Biochemist: Which surface of this Acinetobacter baumannii phage tail assembly protein does the minibinder cover?

Target: MKLLNIENISVKSDRFIEIAGKKHELKIMSVGEFTQFVKDAREIAASRDPLRELEFAIKVVSSALPDVPVEEIEKLQLPQLQAIVAFVSGQDNDSEEADEAADKEGK

Starting binder: QSLRKRLRKFMRKIMRDFRKELKKNKNPSKEILQKFKDEAAKYLKKEFKKNGLSDDAVWFYVFFLFIFLNLLYFQILQQQ

Modelled complex:
Amino acid sequence: MKLLNIENISVKSDRFIEIAGKKHELKIMSVGEFTQFVKDAREIAASRDPLRELEFAIKVVSSALPDVPVEEIEKLQLPQLQAIVAFVSGQDNDSEEADEAADKEGK
Amino acid sequence: QSLRKRLRKFMRKIMRDFRKELKKNKNPSKEILQKFKDEAAKYLKKEFKKNGLSDDAVWFYVFFLFIFLNLLYFQILQQQ
Repeated sequence: MKLLNIENISVKSDRFIEIAGKKHELKIMSVGEFTQFVKDAREIAASRDPLRELEFAIKVVSSALPDVPVEEIEKLQLPQLQAIVAFVSGQDNDSEEADEAADKEGK
Repeated sequence: QSLRKRLRKFMRKIMRDFRKELKKNKNPSKEILQKFKDEAAKYLKKEFKKNGLSDDAVWFYVFFLFIFLNLLYFQILQQQ
């Protein structure tokens, strides 16, 4: 008998964002959530409305942080929201530091 | 070299160029924002196609890059 037990596969992101002194773990999107995200992102981008795109980004961040009320996300300053979006999307400081080191070596 | 590394370099370059463009004008237009979004989307779609990746996969990166451009745009407007 061949058996795949998916319950042993880790579904925790081990990535945390601290808001008001409290740590919140990022939720990993299910396949269905990712698929819907792609569909919604296309529609929102086609609107060519930066405010609608920002509102959608708040919704995406809120979905990634189910423990945080959306009202708390809406209270963030723009640079704070940018840092969270960078972290959620994998464009955070660790990647930037590696790229900066490579740039200095190349130039 | 790797696609991920090239995408990060492109994102840094376009954000740097966009920041410079926004600072040239006290009231930067949404047309400039959209122009940079269109350029970014064109590059990302081309790179994903070259690497045999799906159009759906590219929209993950396109969307977040659009949000970075939007956030910088609004931050510059706030600092006026």

Structural biologist: A mostly helical face, where a hydrophobic patch including target Phe37, Ala57 and Val85 is bordered by charged residues such as Arg42, Arg48 and Glu53. Binder helix 3 lies across it, with helices 1 and 2 at the edges. Every structure and outcome here is computed, not measured. Each mutant is compared with the parent, the best design up to that point.

Biochemist: What does M15L do?

Structural biologist: It scores level with the parent, which stays. Neither side chain at this helix 1 position keeps a steady contact with the target.

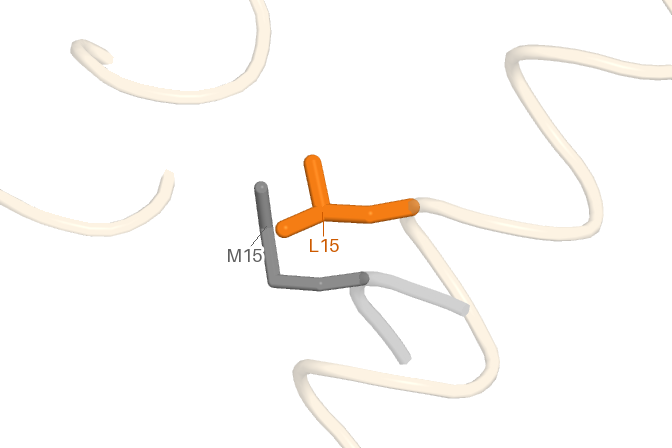
M15L, with the old side chain gray and the new one orange; target residues would be blue, but none is close enough to draw. Each close-up shows one of several predicted models, with close polar atoms joined by dashes; the description keeps to bonds found in a majority of the models.

Biochemist: And R12W, Q34Y, D38N and F68Y together?

Structural biologist: That mutant is predicted to bind worse and is dropped. Binder Tyr34 hydrogen-bonds to the target backbone, but Asn38 loses the salt bridge to target Arg48, and Tyr68 gives up target Val85 and Gln91 while gaining Gln82. Binder Trp12 finds no partner. The losses may outweigh the gains.

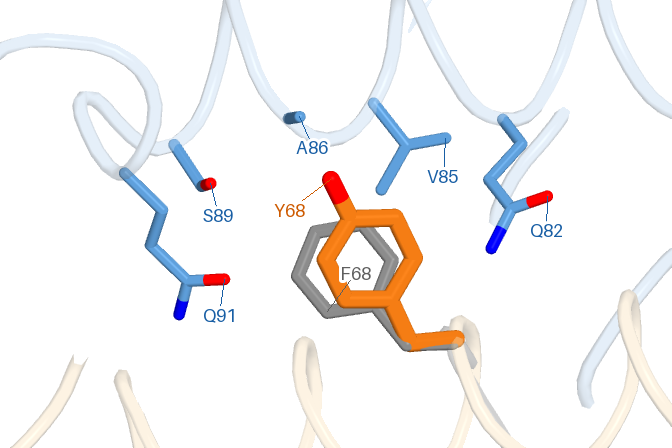
F68Y with target Gln82, Val85, Ala86 and Gln91.

Biochemist: How about D56K, F64M, N70W and Q78F?

Structural biologist: Predicted binding is far weaker, with no reliable pose, so the parent stands. Binder Asp56 pairs with target Arg42, which a lysine could repel, and tryptophan may crowd the spot where binder Asn70 meets target Pro50 and Glu53. Neither explanation is tested alone.

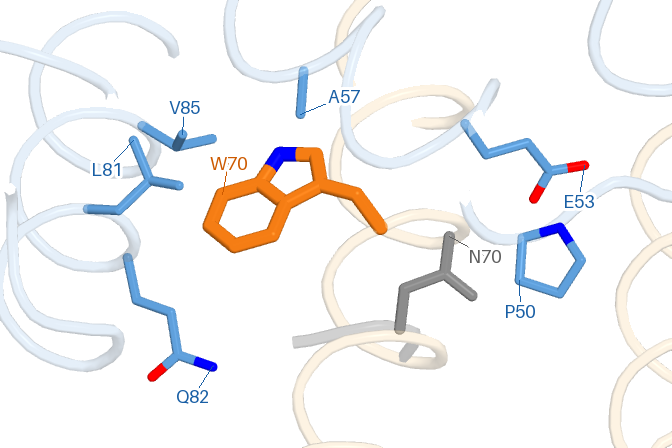
N70W with target Pro50, Glu53 and Ala57.

Biochemist: What of R8K, A57M, F60R and N70D?

Structural biologist: The predicted effect is positive, and this becomes the parent. Binder Lys8 forms a salt bridge with target Asp99, which the arginine only grazed. Binder Arg60 leaves target Phe34, keeps Phe37 and hydrogen-bonds to the Ser89 backbone. Binder Met57 has no steady contact, and Asp70 trades a hydrogen bond with target Glu53 for a like-charge approach, so the set may succeed despite that substitution.

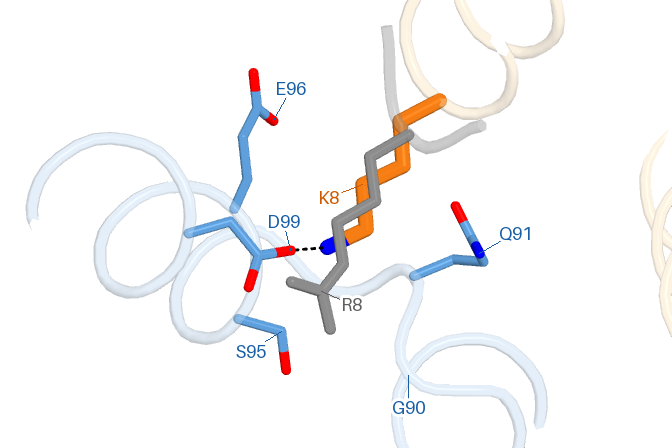
R8K with target Gln91, Glu96 and Asp99.

Biochemist: What happens with I67D?

Structural biologist: It ranks far lower and is discarded. Binder Ile67, midway along helix 3, rests against target Glu53, Ala57 and Val85. The mutant has no dependable pose, probably because aspartate would bury a charge in a hydrophobic patch, next to another acid.

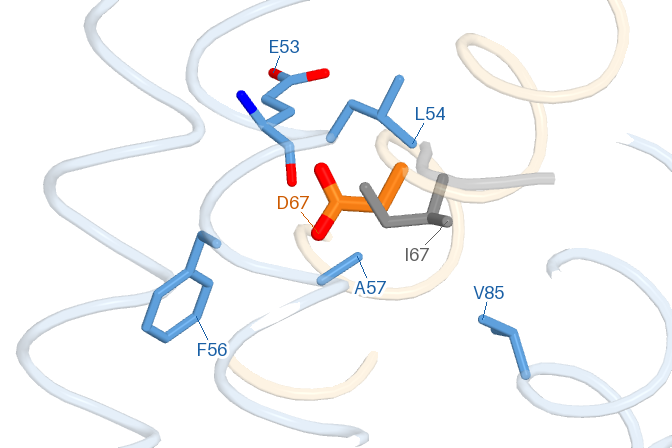
I67D laid onto the earlier design's pose, with target Glu53, Ala57 and Val85.

Biochemist: And F74Y?

Structural biologist: Predicted binding is about unchanged, so the phenylalanine stays. Either ring lies against target Pro50, Leu51 and Leu54, and the added hydroxyl seems merely tolerated.

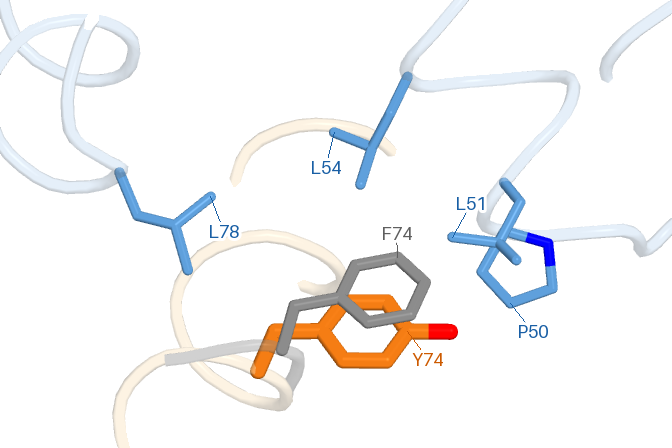
F74Y with target Pro50, Leu51 and Leu54.

Biochemist: What does M11R do?

Structural biologist: It is predicted to bind better and is carried forward. Binder Met11 simply leans on target Gln91. Arginine keeps that contact, adds a hydrogen bond to it and forms a salt bridge with target Asp94, while binder Arg12 picks up target Asp99. A long, positive side chain appears to suit this acidic stretch.

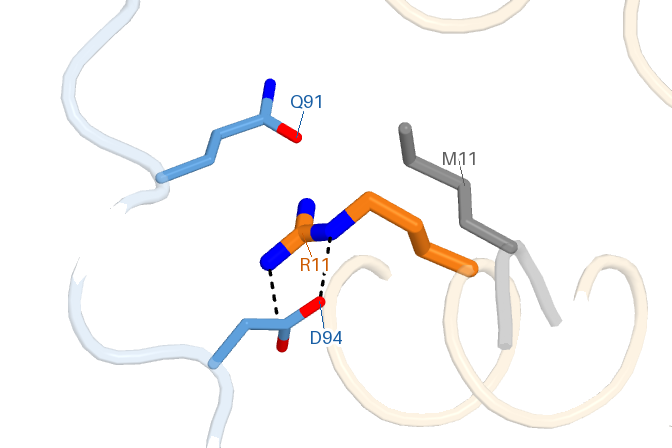
M11R with target Gln91 and Asp94.

Biochemist: How do Q34L, W59E, F66S and L71I fare?

Structural biologist: The mutant scores above the parent and replaces it. Binder Ser66 hydrogen-bonds to target Glu53, where a nonpolar ring sat, and Glu59 brings a complementary charge beside target Arg42. Binder Ile71 shifts from target Leu54 to Leu78, keeping Leu81 and Gln82, while Leu34 still touches target Arg48 but loses a backbone hydrogen bond. Helix 1 also changes partners, with Arg11 now pairing with target Glu96. No single substitution can take the credit.

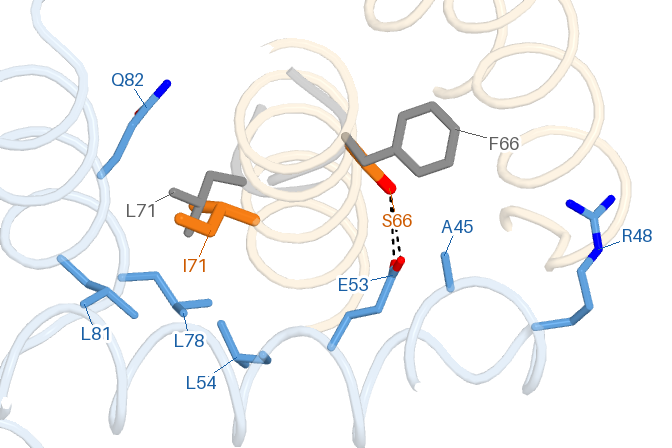
L71I and F66S with target Glu53, Leu78, Leu81 and Gln82.

Biochemist: What about F36L?

Structural biologist: The predicted effect is strongly negative, so Phe36 stays. Neither residue at this helix 2 position steadily touches the target, yet binder Lys8 and Arg11 lose their contacts with target Glu96. The ring may support the binder's own fold and so position helix 1, though the contacts cannot establish that.

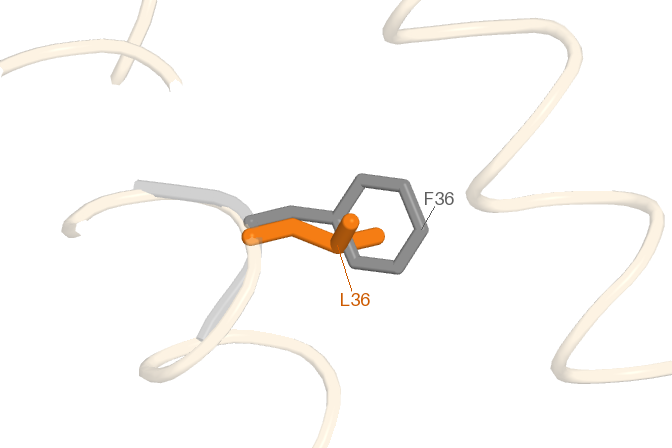
F36L, with no target residue close enough to draw.

Biochemist: And K8R, K37R, I71F and F74S?

Structural biologist: They rank far lower, give no trustworthy pose and are dropped. Both arginines preserve the charge of salt-bridging lysines, so I suspect helix 3. Serine removes the ring covering target Pro50, Leu51 and Leu54, and phenylalanine may fit poorly among target Leu78, Leu81 and Gln82.

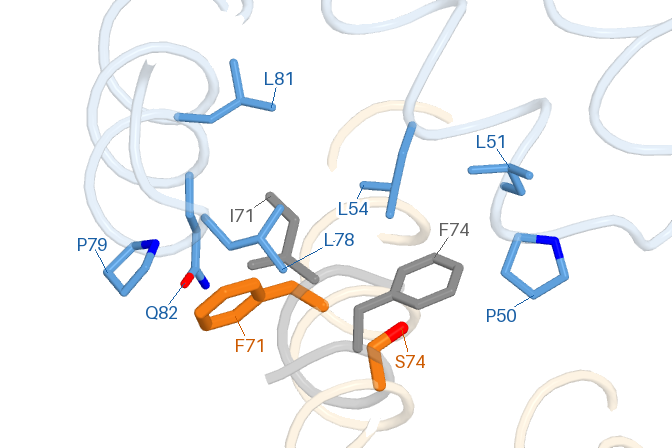
I71F and F74S with target Pro50, Leu54, Leu78 and Leu81.

Biochemist: What does R4K change?

Structural biologist: It scores about the same and is not kept. Binder Arg4 forms a salt bridge with target Asp99, which lysine hardly reaches, so that pair seems dispensable.

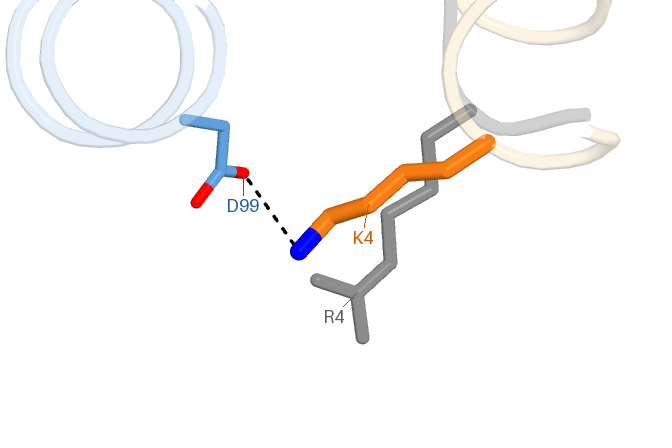
R4K with target Asp99.

Biochemist: And Y43F?

Structural biologist: The predicted effect is neutral, and the parent remains. This helix 2 position has no steady target contact with or without its hydroxyl.

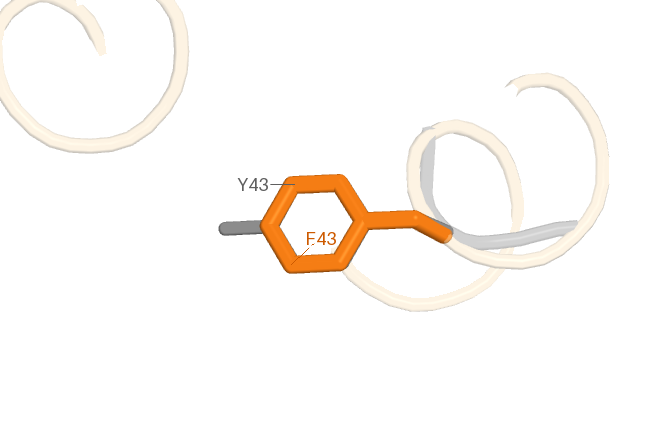
Y43F, with no target residue near enough to show.

Biochemist: How about D38Y, D56F, Y61N and Q75L?

Structural biologist: The mutant is predicted to bind much worse and is set aside. Binder Asp38 and Asp56 give up their salt bridges to target Arg48 and Arg42, and Asn61 scarcely reaches target Gln91, which the tyrosine rested on. Binder Phe56 touches target Phe34 and Val38, and Leu75 adds target Pro79, but this nonpolar contact apparently cannot compensate.

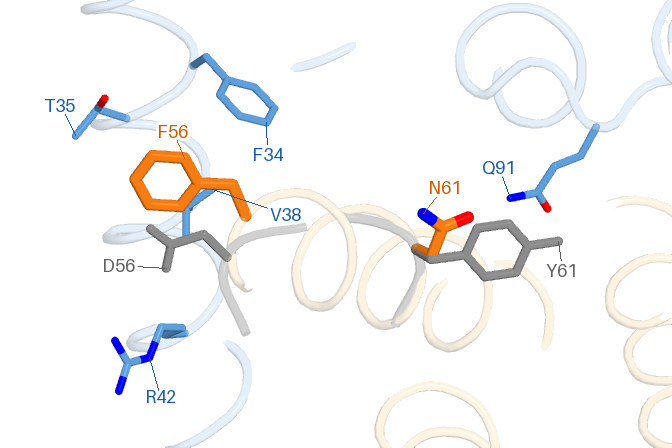
D56F and Y61N with target Phe34, Val38, Arg42 and Gln91.

Biochemist: What of R4L, E59K, Y61V and S66E?

Structural biologist: Predicted binding is much weaker, so none is kept. Binder Lys59 puts a positive charge by target Arg42, whose salt bridge with binder Asp56 disappears. Binder Glu66 puts a negative charge by target Glu53, replacing a hydrogen bond. Repulsion is a plausible cause, though binder Leu4 and Val61 also lose target Asp99 and Gln91, respectively.

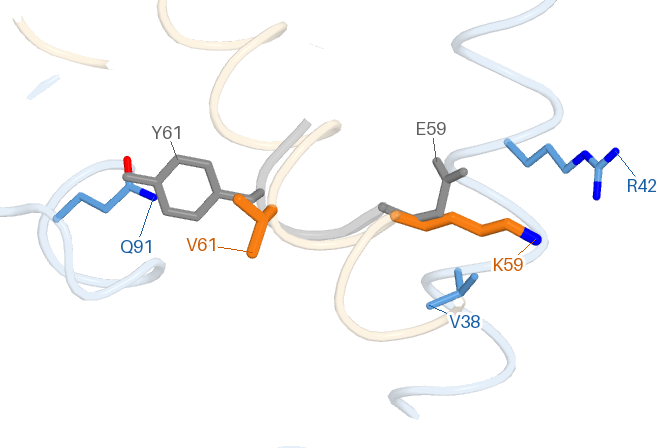
E59K and Y61V with target Val38, Arg42 and Gln91.

Biochemist: And R12T, K37H, F64Q and I71V?

Structural biologist: They rank alongside the parent, which stays. Binder Thr12 and His37 forgo salt bridges to target Glu96 and Glu53, Gln64 moves from target Val85 and Ser89 to Ala86, and Val71 loses target Leu81. Binder Phe63 picks up target Val85, but the contacts don't really explain why so many losses cost so little.

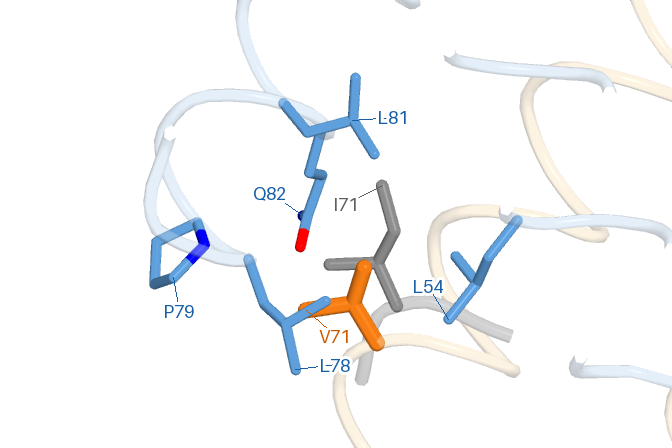
I71V with target Leu78, Leu81 and Gln82.

Biochemist: What happens with K30Q, L33Y, L34E and F63V?

Structural biologist: The mutant scores far below the parent, lacks a credible pose and is dropped. Binder Phe63 nestles among target Phe37, Ala41, Phe56, Ala57 and Val60, a space valine probably cannot fill. The other substitutions alter helix 2 where it meets target Arg48 and Pro50, so they may share the blame.

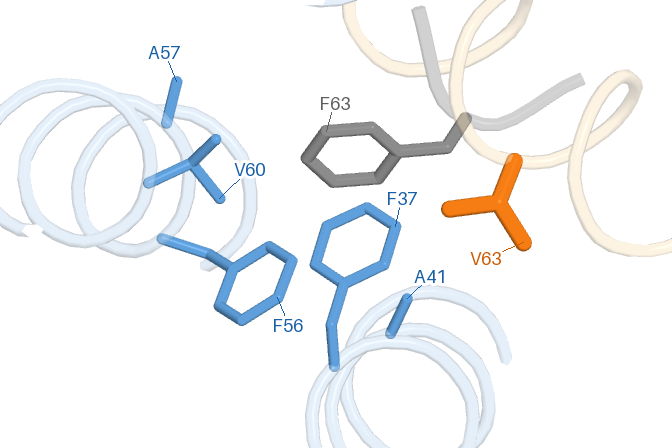
F63V with target Phe37, Ala41, Phe56, Ala57 and Val60.

Biochemist: What does I67V do?

Structural biologist: Predicted binding is stronger, making this the parent. Valine keeps isoleucine's contacts with target Glu53, Ala57 and Val85, and binder Phe63 now reaches target Glu53 too. Unlike aspartate, valine stays nonpolar, and its smaller size may let the helix settle more snugly.

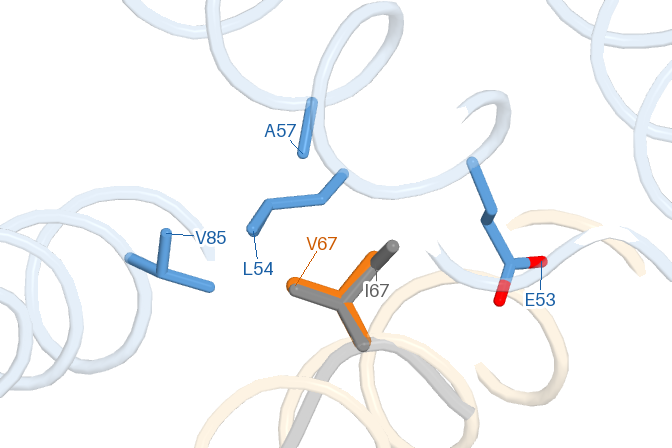
I67V with target Glu53, Ala57 and Val85.

Biochemist: And Q1E?

Structural biologist: It scores on a par with the parent and is not adopted. Neither residue at the binder's tip holds a target contact, and binder Arg4 loses a salt bridge to target Asp103 at no evident cost.

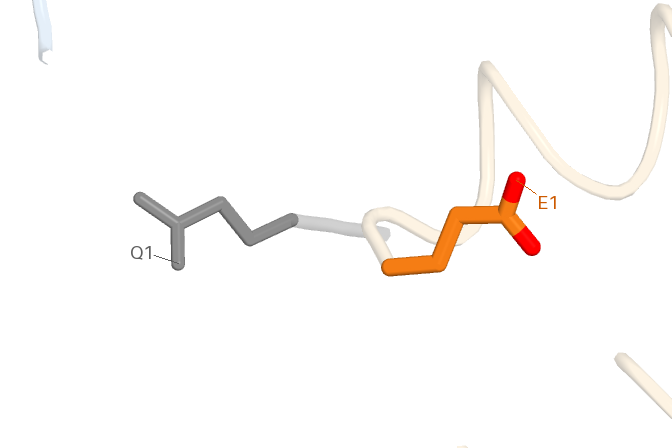
Q1E, with the old binder laid onto the new pose and no target residue close enough to draw.

Biochemist: Which design is best overall?

Structural biologist: The one carrying R8K, M11R, Q34L, A57M, W59E, F60R, F66S, I67V, N70D and L71I. It ranks far higher than the start, with a confidently predicted interface.

Its sequence: QSLRKRLKKFRRKIMRDFRKELKKNKNPSKEILLKFKDEAAKYLKKEFKKNGLSDDMVERYVFFLSVFLDILYFQILQQQ

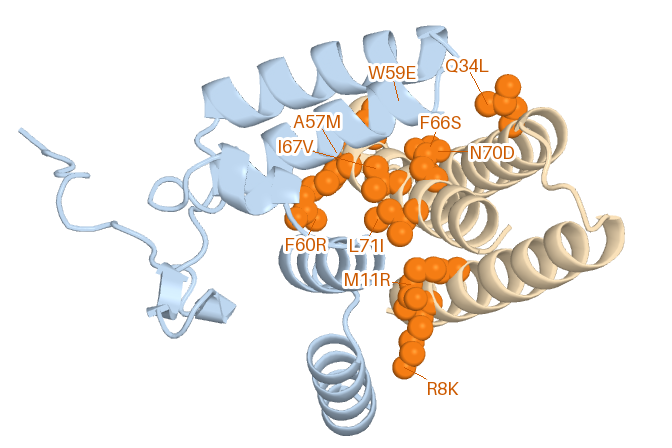
The final complex, with the target pale blue, the binder pale orange and side chains that differ from the start as orange spheres.

Biochemist: So what does this target want from a binder?

Structural biologist: The predictions favor a hydrophobic stripe on binder helix 3: a ring at 63 by target Phe37 and Phe56, a small nonpolar residue at 67 over target Ala57 and Val85, a branched aliphatic at 71, and rings at 68 and 74. Around it, they favor matched polarity: acids at binder 38, 56 and 59 for target Arg48 and Arg42, a neutral hydrogen-bond donor at 66 for target Glu53, and positive residues at 8 and 11 for the acidic stretch around target Glu96.

The single substitutions give the firmest guidance, favoring binder Arg11 and Val67 and warning against aspartate at 67 or leucine in place of Phe36. Grouped substitutions suggest also avoiding small side chains at binder 63 and 74, positive charge facing target Arg42, and an acid at binder 66.